The binder covers a surface that runs from one helix, across two loops and the strand between them, to a second helix. It is rich in nonpolar side chains, with lysines, hydroxyl groups and exposed backbone among them. The surface belongs to small redox-active disulfide protein 2 from Acidaminobacter, and the binder is an antibody Fv.

Target sequence: MLIKIYGHGCDKCEKMYTLVLEILAEKGMEAEVEKVESLMDIYKAGVMTTPAMSIDGTMVYAANAVPGRSSLEALLLKNKG

Starting design: VH: QVQLQQSDAELVKPGASVKISCKASGYLFIFQLMHWAKQKPEQGLEWIGYILPYDGDTKYNEKFKGKATLTADKSSSTAYMQLNSLTSEDSAVYFCKRAGPDHWGQGTTLTVSS VL: DIQMTQSPASLSVSVGETVTITCRASENIDIMLAWYQQKQGKSPQLLVYAASNLADGVPSRFSGSGSGTQYSLKINSLQSEDFGSYYCQHSWNDGITFGGGTRLEIK

Predicted complex (target, then binder):
């Protein structure tokens, strides 16, 4: 499972990244987590709002807010490969 | 795959209110921003605002505060825009658009006429 | 707020000609720009995103370029189906800003 977290220098983006890592560890989920921080790379991926997250190439989250932990956990478990 | 299906054209009288719907399919509706835009005949596009269906958080173009109200129904994967106190200046095609560069609804024509 | 100035407002050309439409941002937008085509009575259709990335299914006669504040959409060997309106768009985190549009008419 490849997770990409999109964000350029934003506190919300760092919070989401940290939270994803914590949930993966707590639930024993194996995943590669990539941080996409270059504005050019973010926009070339079609991302126009951050934080955003894709799982295995599919955009599953795109907003300018961090979801609650339980909602993010459910999202990750629903998309477990 | 991703589809945004908007409600049918509306013909309404000045002073009325209207509620335009945008039903989403083919993606996780609650976790992506839904934008709305207005296009008057022979004019450009104007951004109205967005809603995040997950928590109902909204942001509006200042020009449309008080005119438009954005809501979403998570269970039906449907976003709504209500327009109040309609005048002829509100006659336009209204579009919903998912976050990202692609995926627009087909548009809903609103005609405000006496 | 970022403003997008698009030119020309309208253009009348013959099939087979090459057309260039420009969009100027009021400040640096770092390639955060998309181009849309809109046929009469239809919703906008994505042509280019990230200034130069051609969207899937878009003919190779379309190309985008630019950086900073200056961006262009080029249409080589114009076809009769290319008539309609063209818009540039900028969006980053907040709202969406559209250019004023270019109406492309075929002679």
């Amino acid at each position: 499972m490849l997770i990409k977290i999109y964000g350029h220098g934003c506190d919300k983006c760092e919070k989401m990244y940290t939270l994803v890592l914590e949930i993966l560890a707590e639930k024993g989920m194996e995943a590669e987590v990539e941080k996409v921080e270059s504005l050019m790379d973010i926009y070339k991926a079609g991302v126009m709002t951050t934080p955003a997250m894709s799982i295995d190439g599919t955009m599953v989250y795109a907003a300018n807010a961090v979801p609650g932990r339980s909602s993010l956990e459910a999202l990750l478990l629903k998309n477990k490969g | 795959q991703v589809q945004l299906q908007q409600s049918d054209a509306e013909l309404v009288k000045p002073g009325a209110s209207v509620k335009i719907s945008c039903k989403a399919s083919g993606y996780l509706f609650i976790f992506q921003l839904m934008h709305w835009a207005k296009q008057k005949p022979e004019q450009g596009l104007e951004w109205i605002g967005y809603i995040l269906p997950y928590d109902g958080d909204t942001k509006y173009n200042e020009k449309f505060k008080g005119k438009a109200t954005l809501t979403a129904d998570k269970s039906s994967s449907t976003a709504y825009m209500q327009l109040n106190s309609l005048t002829s200046e509100d006659s336009a095609v209204y579009f919903c658009k998912r976050a990202g560069p692609d995926h627009w609804g087909q548009g809903t024509t609103l005609t405000v006429s006496s | 707020d970022i403003q997008m100035t698009q030119s020309p407002a309208s253009l009348s050309v013959s099939v087979g000609e090459t057309v260039t439409i420009t969009c100027r941002a009021s400040e640096n937008i770092d390639i955060m720009l998309a181009w849309y085509q809109q046929k009469q009575g239809k919703s906008p259709q994505l042509l280019v995103y990230a200034a130069s990335n051609l969207a899937d299914g878009v003919p190779s006669r379309f190309s985008g370029s630019g950086s900073g504040t200056q961006y262009s959409l080029k249409i080589n060997s114009l076809q009769s189906e290319d008539f309609g309106s063209y818009y540039c768009q900028h969006s980053w985190n907040d709202g969406i800003t559209f250019g004023g549009g270019t109406r492309l008419e075929i002679k």

The structures and effects described here come from computation, and however plausible, they have not been checked by experiment. Binder residues are always marked heavy or light, and all others are the target's. Numbering is sequential along each chain rather than following an antibody scheme.

At the start, the light chain covers the helix bearing Leu39, Tyr43 and Lys44 and the loop from Gly46 to Thr50. The heavy chain follows the strand from Met59 to Ala62 and continues toward Ser71 and Leu75. Each candidate is made from, and compared with, the best design so far, called the parent.

The first candidate, light W92D, is predicted to weaken binding greatly. In the parent, this CDR-L3 tryptophan rests against Leu39, Ile42, Tyr43, Met48 and Thr50, whereas the aspartate version yields no reliable model of the complex. A short, charged side chain is probably a poor substitute for a broad ring on so nonpolar a patch.

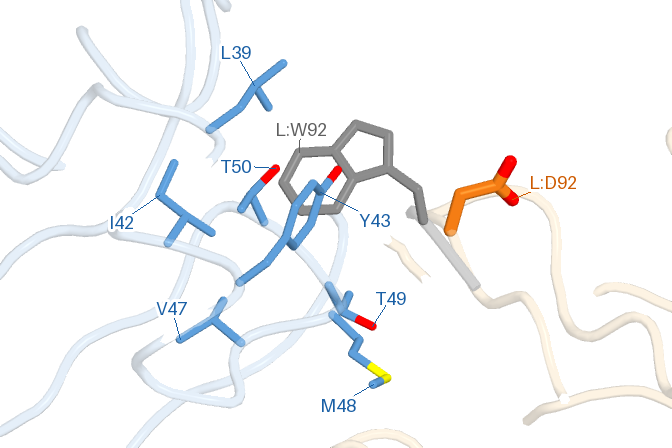
Light W92D is shown near Leu39, Ile42, Tyr43, Met48 and Thr50, with the old side chain gray, the new one orange and target residues blue. Dashes in these pictures mark polar contacts in a single prediction; only those that persist from model to model count as bonds in the text.

Heavy F31I + light A50P scores far below the parent. Heavy Phe31, in CDR-H1, lies against Tyr61 and Leu75 and shares a backbone hydrogen bond with Ala62, while light Ala50, in CDR-L2, sits against Tyr43 and Lys44. The candidate cannot be placed on the target with confidence. Isoleucine removes a ring and proline constrains the backbone, so either replacement could be responsible.

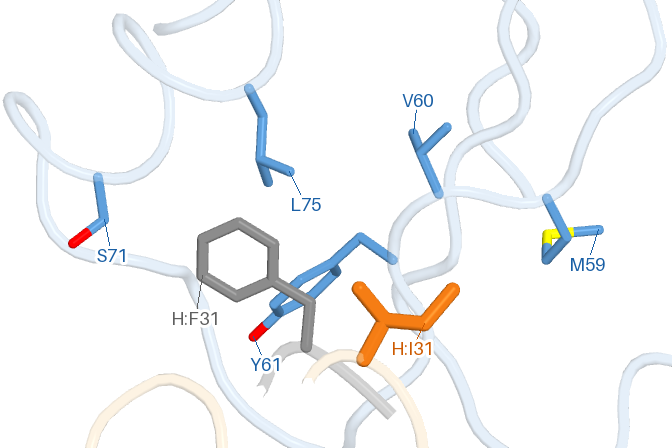
Heavy F31I is shown with Val60, Tyr61, Ser71 and Leu75.

Heavy Y54E is computed to be favorable. The CDR-H2 tyrosine packs against Pro67 and Ser71 and hydrogen-bonds to Ser71 and the Gly68 backbone. Glutamate retains only the Ser71 bond, while heavy Gln32 gains contact with Tyr61. The contacts do not readily explain the improvement, though a carboxylate may suit this spot at the start of a helix. The candidate becomes the parent.

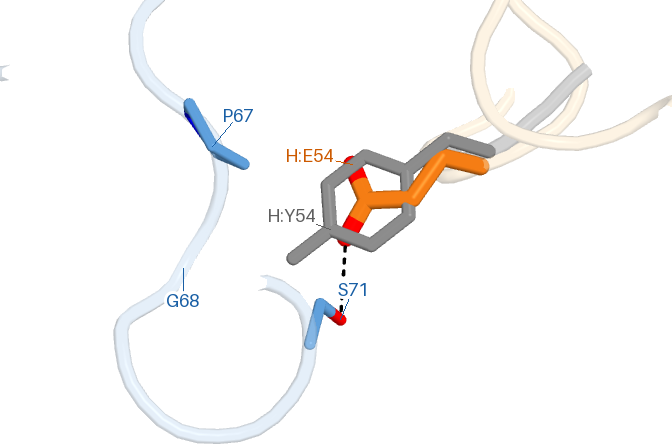
Heavy Y54E is shown with Pro67, Gly68 and Ser71.

Heavy L52Y leaves predicted binding about the same. Leucine at this CDR-H2 position contacts Ala63 alone. Tyrosine also reaches Tyr61 and Ala65 and hydrogen-bonds to Tyr61, while heavy Leu28 trades Val60 for Lys78. More contact need not mean a better design, and the parent stays.

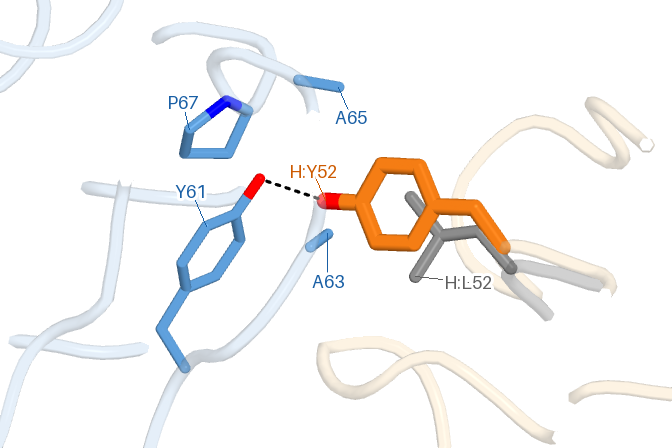
Heavy L52Y is shown with Tyr61, Ala63, Ala65 and Pro67.

Light A50Y + light W92Y is strongly disfavored by the calculation. With no dependable bound structure, there are no new contacts to inspect. A large ring replaces the methyl group beside Tyr43 and Lys44, and a smaller, more polar ring replaces the tryptophan on the nonpolar patch. Crowding and lost packing are both plausible, and this pair cannot separate them.

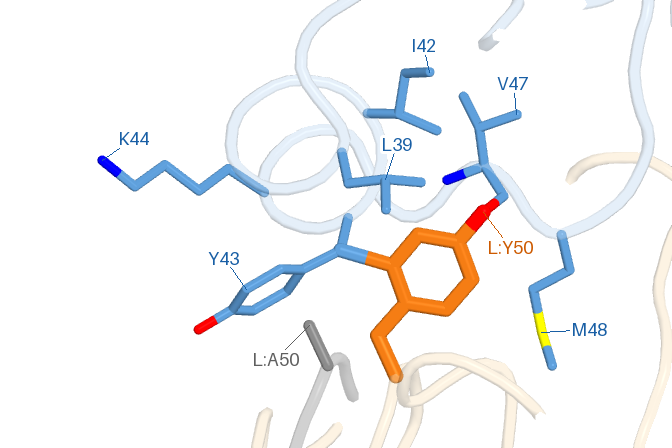
Light A50Y is shown with Tyr43, Lys44 and nearby residues including Met48.

Heavy F31A is predicted to weaken binding. In the current parent, the phenylalanine spans Tyr61, Ser71 and Leu75. Alanine keeps the Tyr61 contact and the backbone bond to Ala62 but falls short of the helix. Heavy Leu28 exchanges Val60 for Leu75, and light Asn93 loses a backbone bond to Asn64. The ring seems to earn its place by bridging strand and helix.

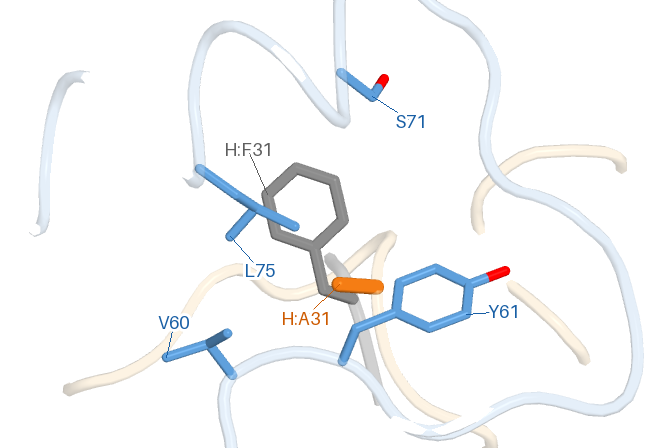
Heavy F31A is shown with Val60, Tyr61, Ser71 and Leu75.

Heavy A99Y scores below the parent. The CDR-H3 alanine only grazes Ala62, while tyrosine presses against both Met59 and Ala62. Across the interface, light Asn53 gains contact with Lys44, but light Tyr49 loses Gly46 and light Asn93 loses a hydrogen bond to Thr50. The bulky ring may be accommodated at the expense of the light chain's fit.

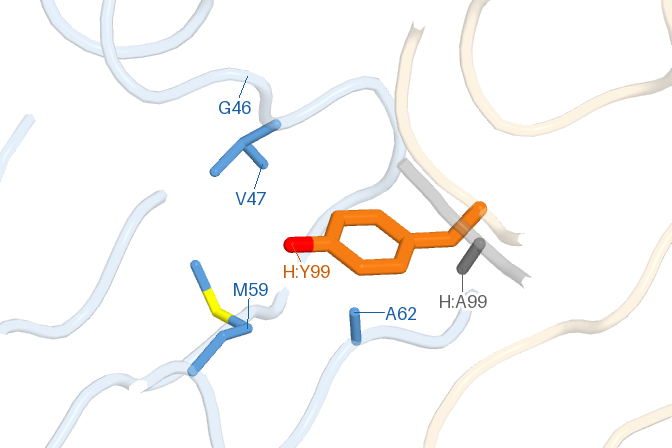
Heavy A99Y is shown with Gly46, Val47, Met59 and Ala62.

The calculation disfavors light S91N + light W92M. Asparagine makes fuller contact with Met48 than serine does, but methionine merely brushes Met48 and leaves the rest of the tryptophan's patch. Light Asn93 gains contacts with Asn64 while losing its backbone bond to Met48, and heavy Gln32 stops packing against Tyr61 and Ala62. Losing the ring is a likely cause, consistent with light W92D, although the two replacements are not tested apart.

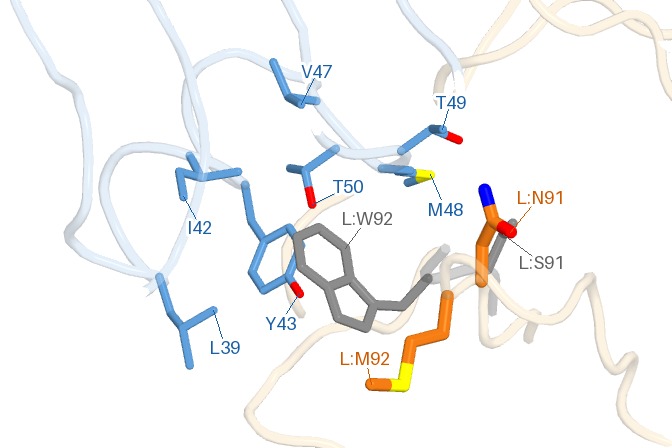
Light W92M + light S91N is shown with Leu39, Ile42, Tyr43, Met48 and Thr50.

Light A50F is computed to be highly unfavorable. Alanine fits against Tyr43 and Lys44, but phenylalanine gives no trustworthy bound arrangement, suggesting that there is no room for a ring here. Crowding could also account for the earlier candidate carrying light A50Y, so that result says little about its light W92Y partner.

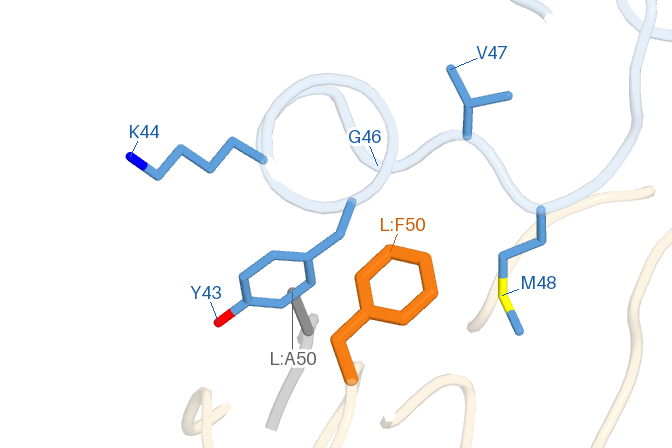
Light A50F is shown with Tyr43, Lys44, Gly46, Val47 and Met48.

Light N53E is predicted to strengthen binding. The CDR-L2 asparagine hardly reaches Lys44, whereas glutamate packs against it and forms a salt bridge. The extra length and negative charge appear well matched to this lysine. The replacement joins heavy Y54E in the new parent.

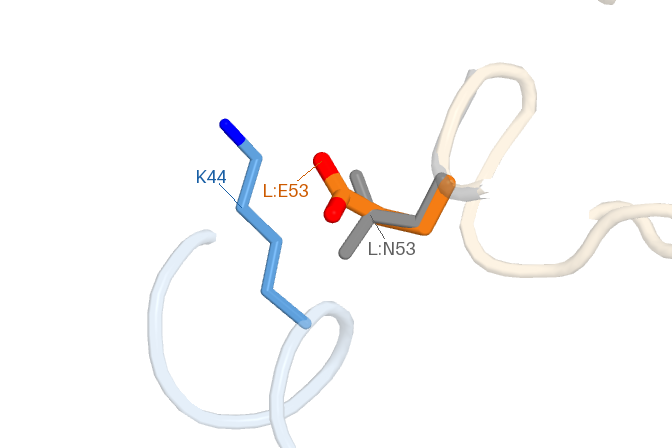
Light N53E is shown with Lys44.

Heavy Q32F + heavy L52Y scores above the parent. In CDR-H1, heavy Gln32 hydrogen-bonds to the Met59 backbone and touches Tyr61 and Ala62. Phenylalanine gives up that bond and lies along the strand, against Met59, Val60, Tyr61 and Ala62. Heavy Tyr52 again extends the leucine's Ala63 contact to Tyr61 and Ala65. Elsewhere, heavy Glu54 gains a bond to the Gly68 backbone and heavy Leu28 leaves Val60. Since heavy L52Y alone was neutral in an earlier parent, the phenylalanine's nonpolar packing is the likelier source of the gain. Both replacements are carried forward.

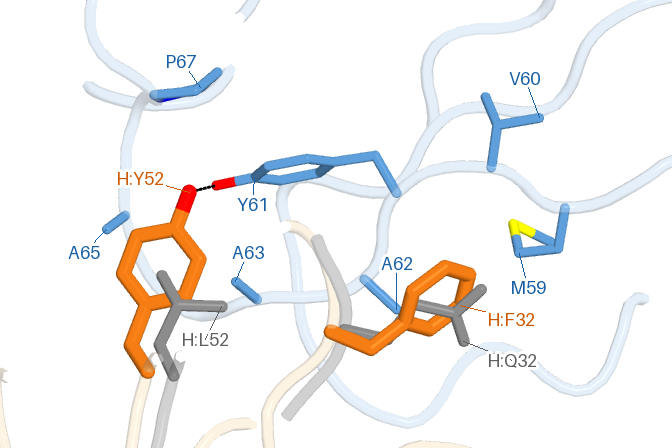
Heavy Q32F + heavy L52Y is shown with the stretch from Met59 to Ala63, as well as Ala65 and Pro67.

Heavy G100S + light N93Q is computed to be unfavorable. In CDR-H3, serine hydrogen-bonds to the backbones of Gly46 and Met48, which glycine only skims, but neighboring heavy Pro101 loses its packing against both. In CDR-L3, glutamine preserves the asparagine's bonds to Met48 and Thr50 but gives up its packing and hydrogen bond with Thr49. Light Trp92 also loses Thr50. Either lengthened side chain could be disturbing a close fit along this target loop.

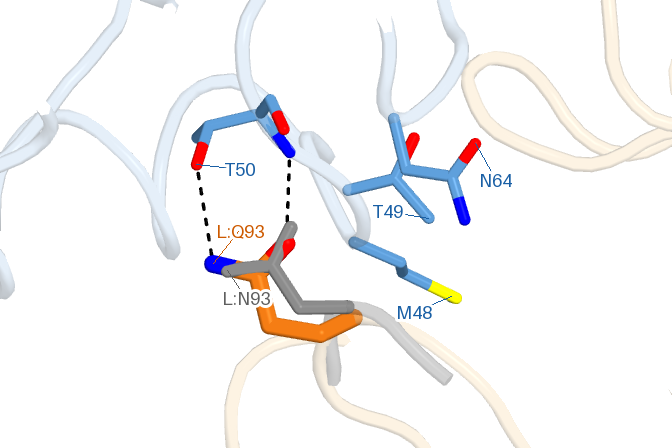
Light N93Q is shown with Met48, Thr49, Thr50 and Asn64.

With heavy Y52Q, the calculation finds little difference. Glutamine makes only glancing contact with Tyr61, Ala63 and Asn64, in place of the tyrosine's packing and its hydrogen bond to Tyr61. Light Met32 picks up Leu39, while heavy Glu54 loses packing against Ser71 and light Asn93 loses its bond to Thr49. Like the earlier comparison with leucine, this suggests a tolerant position. The parent keeps its tyrosine.

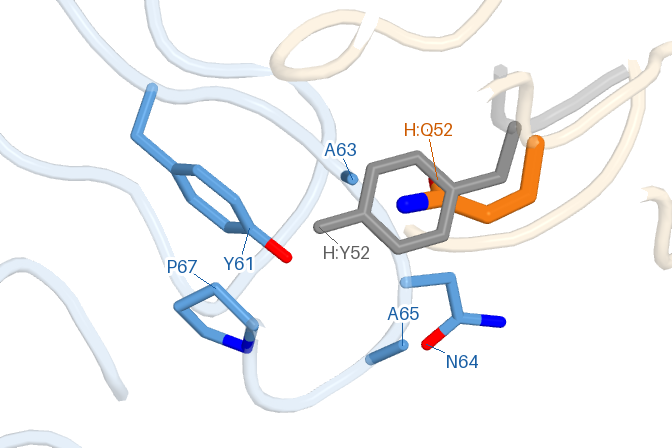
Heavy Y52Q is shown with Tyr61, Ala63, Asn64, Ala65 and Pro67.

Heavy A99L scores about level with the parent and is not kept. Alanine sits just within reach of Thr49 and Ala62, while leucine packs against Met48. Heavy Pro101 switches from Gly46 and Met48 to Met59, heavy Leu28 gains Leu75, and light Asn93 loses its Thr49 bond. As with tyrosine here, added bulk seems to bring losses along with new contacts, though with leucine they roughly balance.

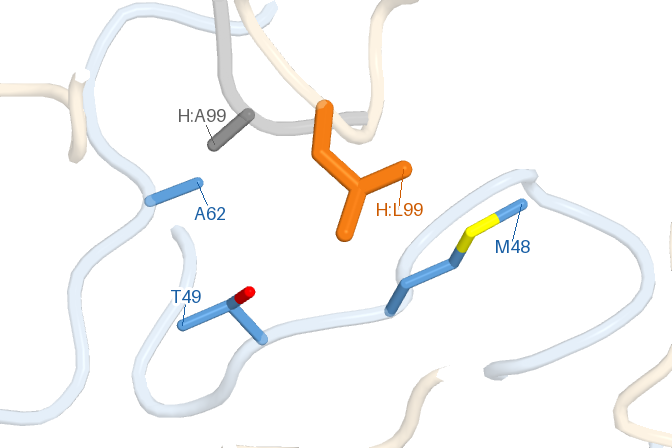
Heavy A99L is shown with Met48, Thr49 and Ala62.

Heavy F32W makes no clear difference to predicted binding. Tryptophan covers the same stretch from Met59 to Ala62 as phenylalanine and adds a hydrogen bond to the Val60 backbone. The shared aromatic packing is probably what matters, since a new hydrogen bond often just replaces one made with water. Phenylalanine remains in the parent.

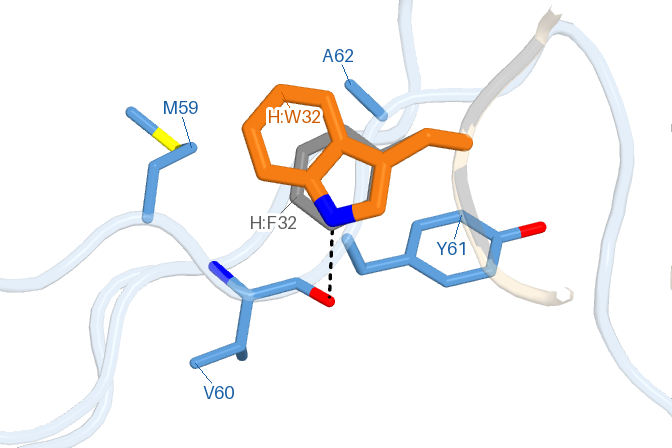
Heavy F32W is shown with Met59, Val60, Tyr61 and Ala62.

Heavy L33Y falls far below the parent in the calculation. The CDR-H1 leucine lies against Thr49 and Ala63. Tyrosine keeps Ala63 and the backbone bond to Ala62, but leaves Thr49 to pack against Asn64 and hydrogen-bond to its backbone. Light Asn93 also loses its packing against Thr49, while heavy Leu28 gains Leu75. The ring may fit poorly between the two target loops, although these contact changes do not fully explain so large a drop.

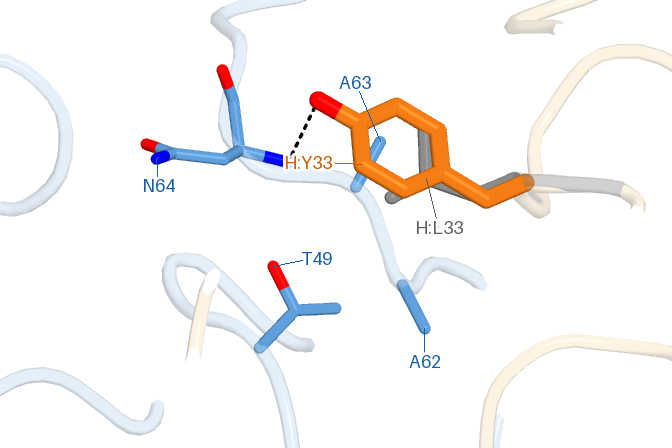
Heavy L33Y is shown with Thr49, Ala62, Ala63 and Asn64.

The best design overall carries heavy Q32F + heavy L52Y + heavy Y54E + light N53E. It is predicted to bind far better than the starting design, and its interface is modelled with confidence.

Final design: VH: QVQLQQSDAELVKPGASVKISCKASGYLFIFFLMHWAKQKPEQGLEWIGYIYPEDGDTKYNEKFKGKATLTADKSSSTAYMQLNSLTSEDSAVYFCKRAGPDHWGQGTTLTVSS VL: DIQMTQSPASLSVSVGETVTITCRASENIDIMLAWYQQKQGKSPQLLVYAASELADGVPSRFSGSGSGTQYSLKINSLQSEDFGSYYCQHSWNDGITFGGGTRLEIK

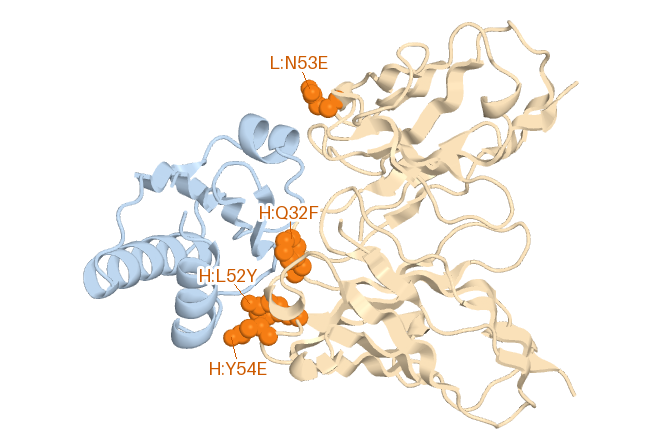
The whole final complex is shown with the target pale blue, the binder pale orange and the side chains that differ from the start as orange spheres.

For this target, the predictions favor aromatic side chains on the broad nonpolar surfaces: tryptophan at light 92 over the patch from Leu39 to Met48, phenylalanine at heavy 31 between Tyr61 and Leu75, and phenylalanine or tryptophan at heavy 32 along the strand. They favor glutamate at light 53, paired with Lys44, and at heavy 54, beside Ser71. Between these regions, they support keeping leucine at heavy 33 and, less certainly, glycine at heavy 100 and asparagine at light 93, whose replacements were only tried together. Heavy 52 accepts leucine, tyrosine or glutamine, and heavy 99 accepts alanine or leucine.

The calculation argues against aspartate at light 92, trimming heavy 31 to alanine, and placing a ring at light 50, heavy 33 or heavy 99. Light 50 is best left small. Throughout, the predictions favor side chains that suit their patch while preserving the fit of their neighbors, and an extra contact or hydrogen bond is not enough by itself.